Client: The target is an NTF2 fold domain-containing protein from an Acidobacteriota bacterium: MPDPDTAIRIAEIIWTPLYGRETVAGQSPIKAELRDNVWTVTGSGPPENALFAFIFQTDGRILSVGRGPVDG

The starting antibody Fv is: VH: QVQLVESGGGVVQPGRSLRLSCAASGFTLSDYLMHWIRQSPGKGLEWVAIIFFNSDSTYYADSVKGRFTISRDNSKNTLYLQMNSLRAEDTAVYYCAKDPVTLENPDFAMDVWGQGTTVTVSS VL: DIQMTQSPSTLSTSVGDRVTITCRASQSISEYLAWYQQKPGKAPKLLIYKASTLQSGVPSRFSGSGSGTEFTLTISSLQPDDFATYYCQQNDQGFTFGQGTKLEIK

Modelled complex:
Amino acid sequence: MPDPDTAIRIAEIIWTPLYGRETVAGQSPIKAELRDNVWTVTGSGPPENALFAFIFQTDGRILSVGRGPVDG
Amino acid sequence: QVQLVESGGGVVQPGRSLRLSCAASGFTLSDYLMHWIRQSPGKGLEWVAIIFFNSDSTYYADSVKGRFTISRDNSKNTLYLQMNSLRAEDTAVYYCAKDPVTLENPDFAMDVWGQGTTVTVSS
Amino acid sequence: DIQMTQSPSTLSTSVGDRVTITCRASQSISEYLAWYQQKPGKAPKLLIYKASTLQSGVPSRFSGSGSGTEFTLTISSLQPDDFATYYCQQNDQGFTFGQGTKLEIK
């Protein structure tokens, strides 16, 4: 049952090897919003470069991760 | 007590496939980031792939992208590397390794390694 | 890609010597560097992570320092068990190993 800070930590760990630490640092402030038992974690910056992660609330499972506009 | 044991290596011709296994004991494999790394006389140590804890998110080295697939079976506590379209340059000892990254300690490394399994790709 | 270059490639040395091995990154990796030891026929073993943090169970004669592009591994007084090949590895962006430094008996 992760809180928003836990969801952000999970996202940072996932993003780091893929995008690099400099890119992840540039995403601050990072936002986590809960919707339908899924944390949507998003970085700041131009929408085409903002990172995202979808993380299941109940167990912290990573459902999706990527870069670009978050669209359902 | 924490242990990784690779298997499935062998000698194969170019263009063929192999599947490597990495049996984990002493820890729950899906709780950790897991890596495949290979070592050859020509290229030394080369990172190959990672699979994320509690997830099917995976990343690959450019040299293997599209040909190799890392996966796991949580019921068997076993990590896999499916290697397709093998080339001579894939000849190496293949290691699986555990990463110690946790939410509390997010420092990447490879803290537990298996003993390796040898893959030889030659005509 | 971040390239990691170690020097020297081979070092001949004696028990009791102070040993320094250098690792250079092609761009800044801050402090995100690990050191591994490998003996023939064995898998690598983690010694140091985050440039200077000693892994549990590793003797205190091993130490690491550096940040940015230049890093060192130091063995303060070489023991017989320390003859091996040493690798650095960056984990700032992806994972890249140095080519290794072989430590041989003189």

Where do they meet?

Consultant: With each chain numbered sequentially, the heavy loops cover a hydrophobic helical patch of target Ile10, Ile13, Ile14, Pro17 and Leu18, and reach a loop at target Asp59 to Ile62. The light chain meets target Pro17, Gly20 and Arg21. All structures and binding outcomes here are computed, not measured.

Client: Would heavy p.Leu33Phe, in CDR-H1, be expected to raise or lower binding?

Consultant: Raise it, most likely, and this mutant becomes the working design. Leucine touches only target Ile13, whereas phenylalanine also reaches Ile14 and Pro17, and CDR-H2 gains contacts. The broader ring probably covers the hydrophobic patch more fully.

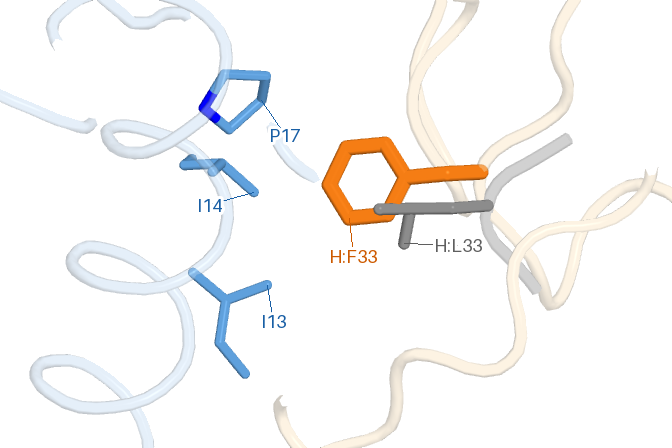
Heavy p.Leu33Phe is shown with the old side chain gray, the new one orange, and target Ile13, Ile14 and Pro17 blue. Only one of the repeated predictions is pictured each time, with dashes for its possible hydrogen bonds; the text goes by what most predictions agree on, which may be fewer bonds.

Client: If heavy p.Phe108Ser, in CDR-H3, were the only difference from the working design, would binding remain the same?

Consultant: No, it is predicted to decrease, so the mutation is dropped. Phenylalanine rests against target Thr16 and Pro17, while serine makes no lasting contact. It seems too small and polar for that surface.

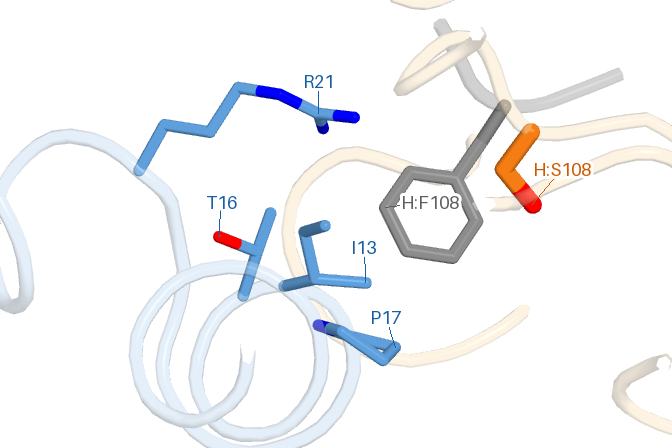
Heavy p.Phe108Ser appears with target Ile13, Thr16, Pro17 and Arg21.

Client: Does light p.Asn91Lys, in CDR-L3, make the antibody stickier?

Consultant: No, far less sticky by prediction, so asparagine stays. It hydrogen-bonds to target Arg21, which lysine only grazes. Losing those bonds while placing a positive charge near arginine probably explains the drop.

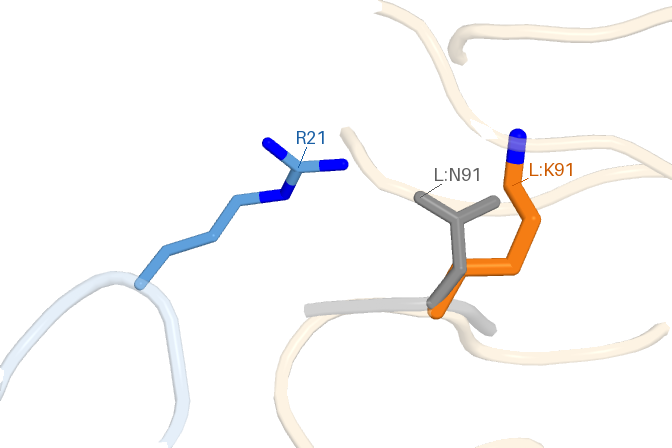
Light p.Asn91Lys is drawn with target Arg21.

Client: Would heavy p.Tyr59Phe, in CDR-H2, raise or lower binding?

Consultant: Neither; predicted binding is about unchanged, and tyrosine stays. Either ring lies against target Pro17 and Leu18, suggesting that the hydroxyl adds little.

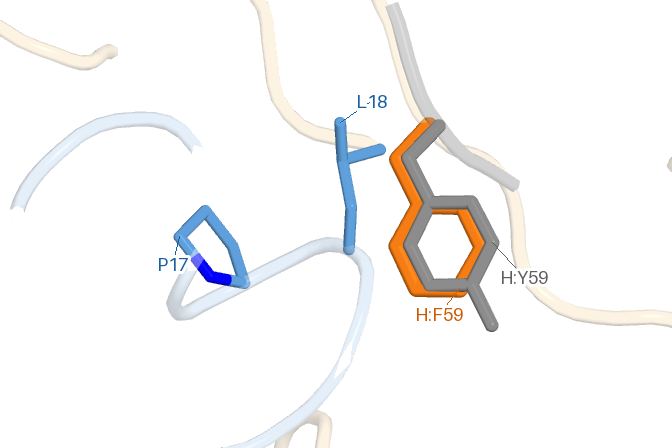
Heavy p.Tyr59Phe is shown with target Pro17 and Leu18.

Client: With heavy p.Glu104Asp + light p.Asn91Lys, would binding remain the same?

Consultant: No, it is expected to fall sharply, and neither is kept. Shortening heavy Glu104 removes a marginal contact with target Arg9, and lysine again forfeits the bonds to target Arg21. Its earlier result makes lysine the likely cause, leaving the aspartate's effect unknown.

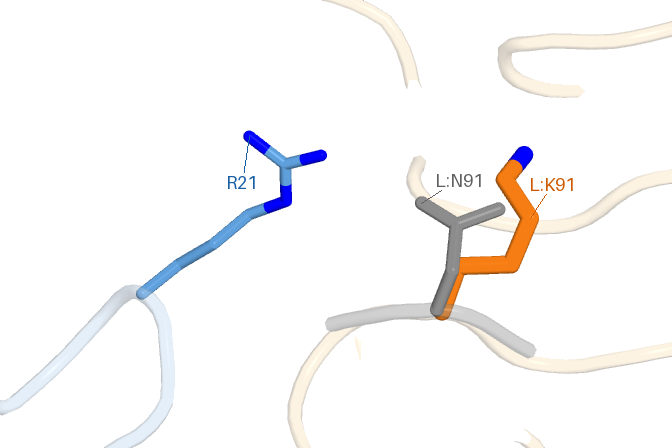
Light p.Asn91Lys, from this pair, appears with target Arg21.

Client: Does heavy p.Ser57Ile + p.Phe108Leu make it stickier?

Consultant: Yes, stickier as modelled, and both enter the working design. Heavy Ser57 only brushes target Val65, whereas isoleucine settles against Ser64 on that strand. Heavy Leu108 trades the ring's packing against target Thr16 and Pro17 for glancing contact with Thr16 and Arg21. The strand contact may outweigh that loss, but neither mutation appears alone.

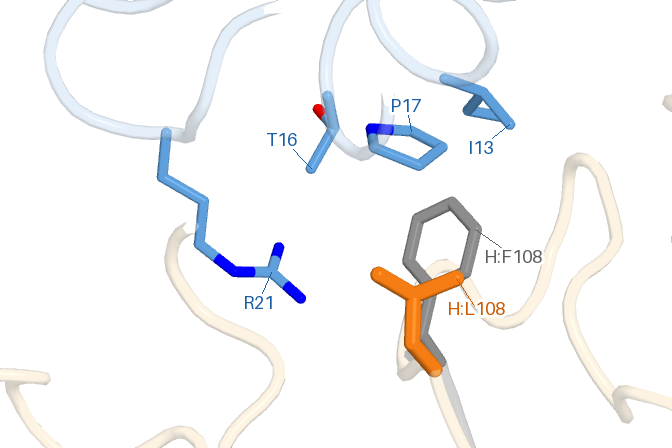
Heavy p.Phe108Leu is drawn with target Ile13, Thr16, Pro17 and Arg21.

Client: Would heavy p.Ser55Gly + light p.Tyr32Asn raise or lower binding?

Consultant: Lower it greatly, the prediction says, so both are discarded. Heavy Ser55 sits against target Ile62, while glycine hardly reaches it. Light Asn32 swaps tyrosine's packing against target Arg21 for a hydrogen bond, but light Asn91 loses its own bond, and positive light Lys50 ends up near that arginine. Either site could be responsible.

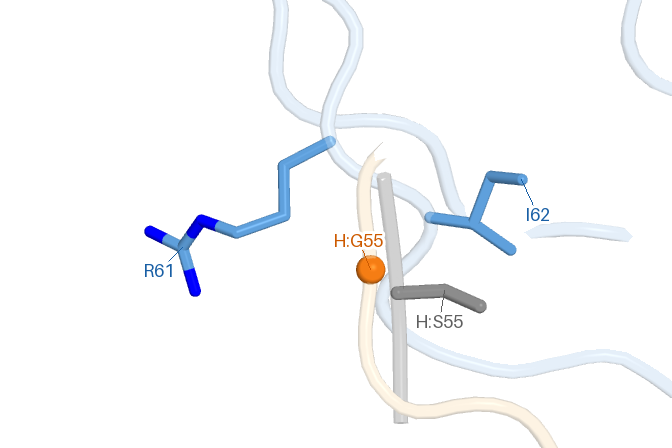
Heavy p.Ser55Gly is shown with target Arg61 and Ile62.

Client: If heavy p.Tyr59Phe + p.Pro106Leu were the only difference, would binding stay the same?

Consultant: No, a large decrease is predicted, and the working design stands. Heavy Phe59 keeps target Leu18 and adds Pro17. Heavy Leu106 meets target Ile13, where proline skims Arg21, but heavy Leu103 loses target Arg9. Since p.Tyr59Phe alone is neutral in an earlier design, suspicion falls on removing proline, whose rigidity may shape CDR-H3.

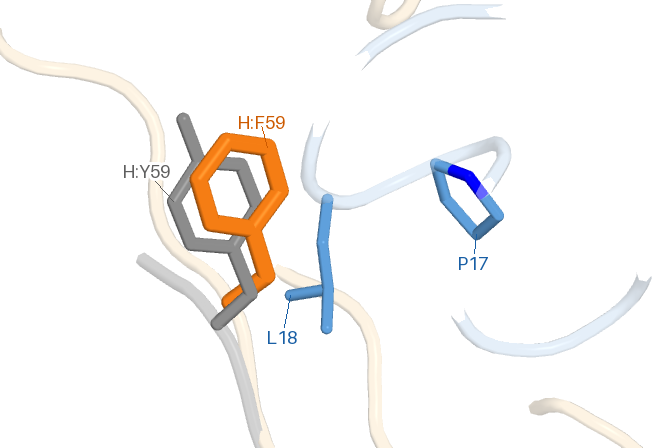
Heavy p.Tyr59Phe, from this pair, appears with target Pro17 and Leu18.

Client: Does light p.Gln93Met make it stickier?

Consultant: No, about equally sticky by prediction, so glutamine remains. Both residues lean on target Gly20, a contact that apparently does not need the amide.

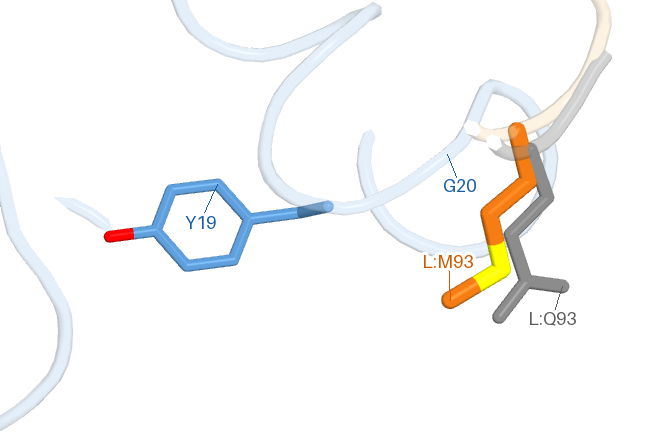
Light p.Gln93Met is drawn with target Tyr19 and Gly20.

Client: Would heavy p.Ser55Val + p.Leu103His raise or lower binding?

Consultant: It is expected to lower it greatly, and neither is kept. Beforehand, heavy Ser55 contacts target Ile62, and heavy Leu103 contacts target Arg9 and Ile10. The mutant cannot be placed reliably on the target, so its contacts offer no explanation.

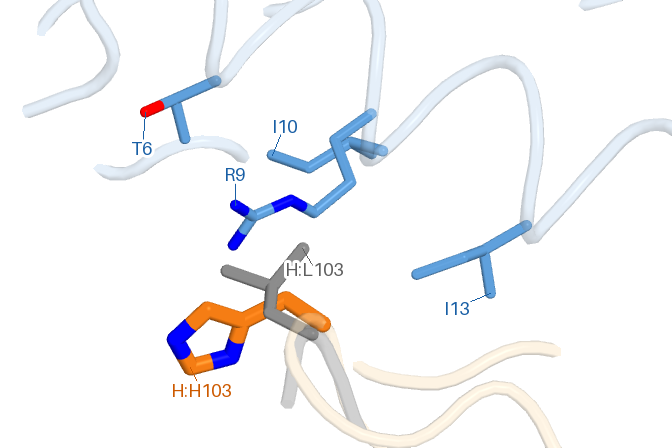
Heavy p.Leu103His is overlaid on the earlier design's pose, with target Thr6, Arg9, Ile10 and Ile13.

Client: With heavy p.Leu103Val + light p.Asn91Asp, would binding remain the same?

Consultant: No, it is predicted to increase, and both join the working design. Valine preserves leucine's contacts with target Arg9 and Ile10. Light Asp91 turns asparagine's hydrogen bond to target Arg21 into a salt bridge and adds a backbone hydrogen bond. Charge pairing would fit lysine's poor showing here, though valine may also contribute.

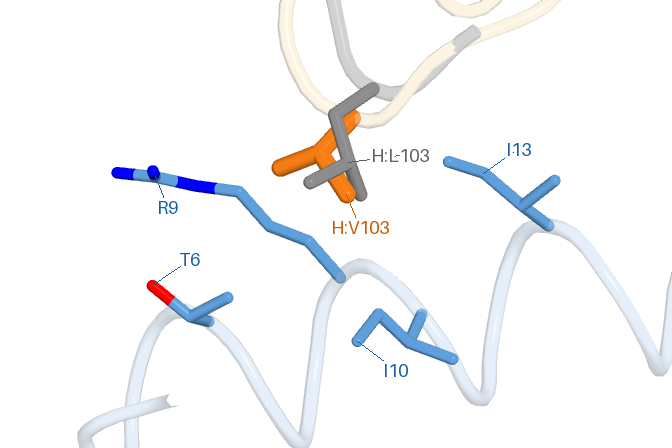
Heavy p.Leu103Val is shown with target Thr6, Arg9, Ile10 and Ile13.

Client: Does heavy p.Ser55Met make it stickier?

Consultant: No, far less sticky as modelled, so serine stays. Methionine keeps target Ile62 and adds Leu63, but heavy Phe53 loses target Ile14 and Ile62, and heavy Asn54 loses its bond to the target Asp59 backbone. The longer side chain seems to unsettle a close-fitting loop.

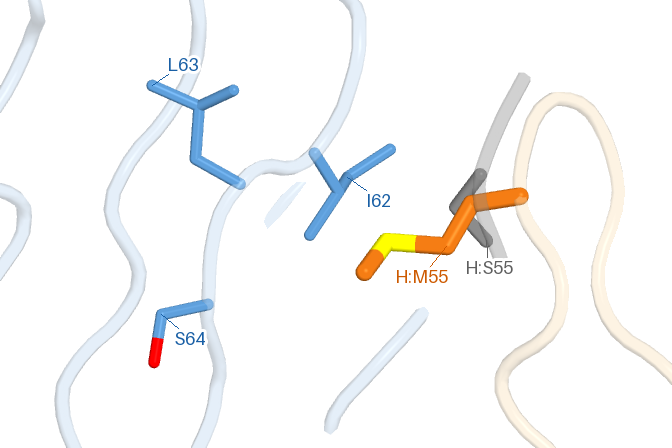
Heavy p.Ser55Met appears with target Ile62, Leu63 and Ser64.

Client: Would heavy p.Asn54Tyr + light p.Asp92Ser raise or lower binding?

Consultant: Neither; expected binding is about the same, and the pair is not adopted. Tyrosine gives up asparagine's bonds to the target Asp59 and Gly60 backbone and its packing against Arg61. Serine gives up packing against target Arg21. Their backbone-to-backbone bonds, to target Ile62 and Arg21 respectively, survive and may matter more, although opposing effects could also cancel.

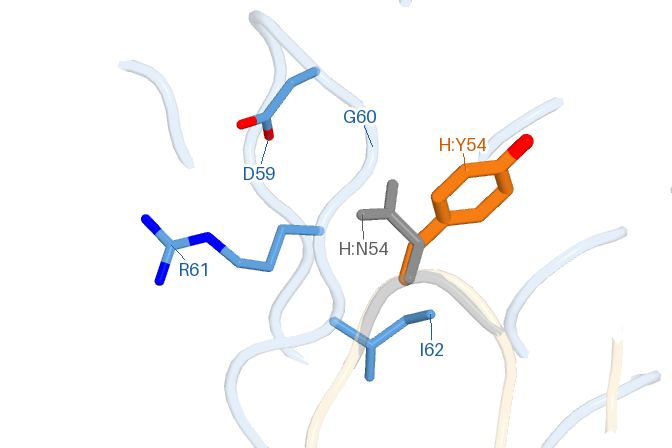
Heavy p.Asn54Tyr is drawn with target Asp59, Gly60, Arg61 and Ile62.

Client: If heavy p.Phe33Leu + p.Asn54Tyr were the only difference, would binding stay the same?

Consultant: No, computed binding decreases, so both are set aside. Tyrosine sheds the same loop contacts as before, while leucine keeps target Ile13 but loses Ile14. Together with the first mutant, that points to the missing ring at heavy 33.

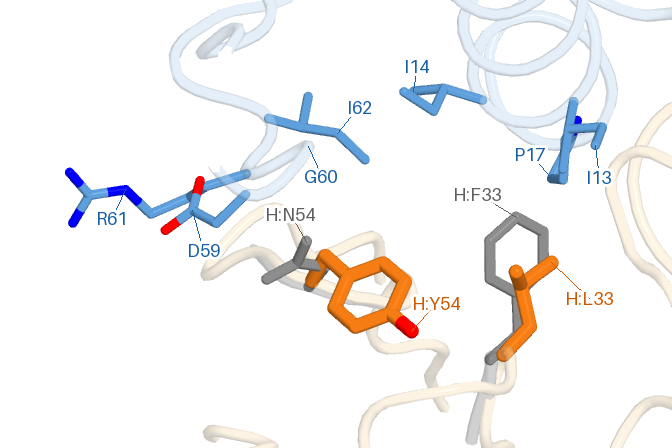
Heavy p.Phe33Leu + p.Asn54Tyr is shown with target Ile13, Ile14, Pro17 and Asp59 through Ile62.

Client: Does heavy p.Ile50Val make it stickier?

Consultant: No, about equally sticky in the prediction, and isoleucine stays. The shorter valine loses contact with target Pro17, but heavy Tyr59 picks it up, perhaps compensating.

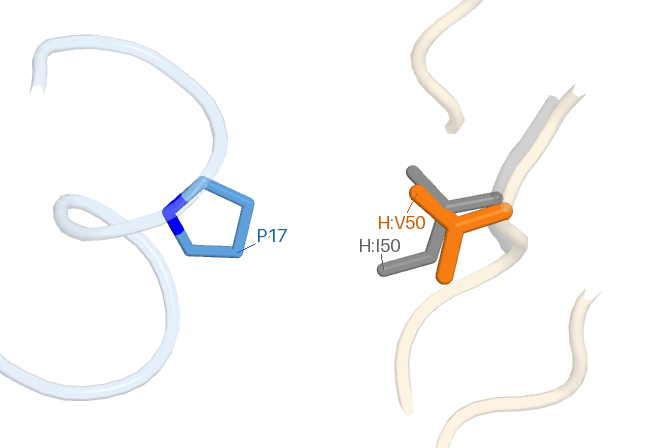
Heavy p.Ile50Val appears with target Pro17.

Client: Would heavy p.Phe33Lys + light p.Asp92Glu raise or lower binding?

Consultant: Lower it steeply, by prediction, so neither is kept. Glutamate retains aspartate's contacts with target Arg21. Lysine touches target Ile13 but loses Ile14, and heavy Ile50 and Leu108 come away from target Pro17. A charge on the hydrophobic patch is the likelier cause, though it is not isolated.

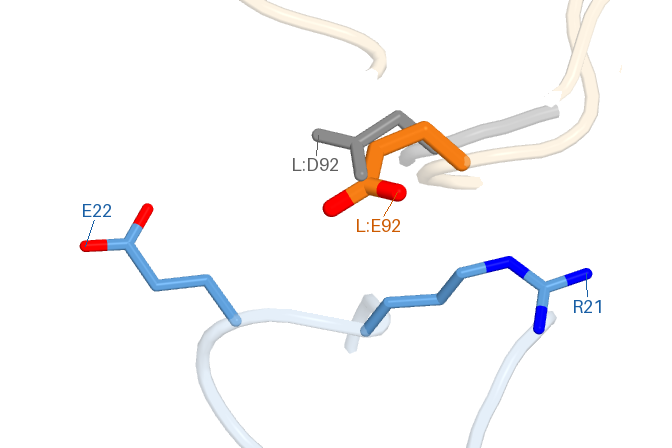
Light p.Asp92Glu is drawn with target Arg21 and Glu22.

Client: Which design comes out best overall?

Consultant: The one with heavy p.Leu33Phe + p.Ser57Ile + p.Leu103Val + p.Phe108Leu and light p.Asn91Asp. It is predicted to bind far better than the start, with a confidently modelled interface. Its sequence is: VH: QVQLVESGGGVVQPGRSLRLSCAASGFTLSDYFMHWIRQSPGKGLEWVAIIFFNSDITYYADSVKGRFTISRDNSKNTLYLQMNSLRAEDTAVYYCAKDPVTVENPDLAMDVWGQGTTVTVSS VL: DIQMTQSPSTLSTSVGDRVTITCRASQSISEYLAWYQQKPGKAPKLLIYKASTLQSGVPSRFSGSGSGTEFTLTISSLQPDDFATYYCQQDDQGFTFGQGTKLEIK

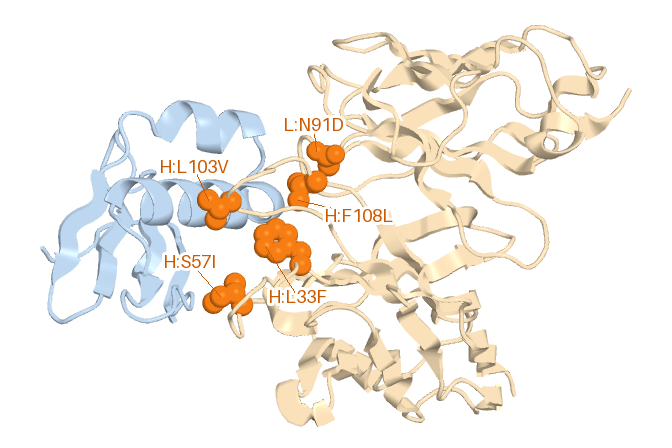
The whole final complex shows the target pale blue, the antibody pale orange, and side chains that differ from the start as orange spheres.

Client: What does this target want from a binder?

Consultant: The predictions favor hydrophobic cover for target Ile13, Ile14 and Pro17, with phenylalanine at heavy 33 alongside the unvaried heavy Phe52 and Phe53. Either tyrosine or phenylalanine serves at heavy 59, and heavy 103 and 108 fare best with nonpolar side chains. They also favor aspartate at light 91 facing target Arg21, and isoleucine at heavy 57 on the target strand, though each gain comes with a partner mutation.

They favor keeping heavy Ser55 against target Ile62, and probably heavy Pro106, while heavy 50 and light 93 tolerate the substitutions seen. They argue against lysine at light 91, methionine at heavy 55, serine at heavy 108 and, less certainly, a charge at heavy 33.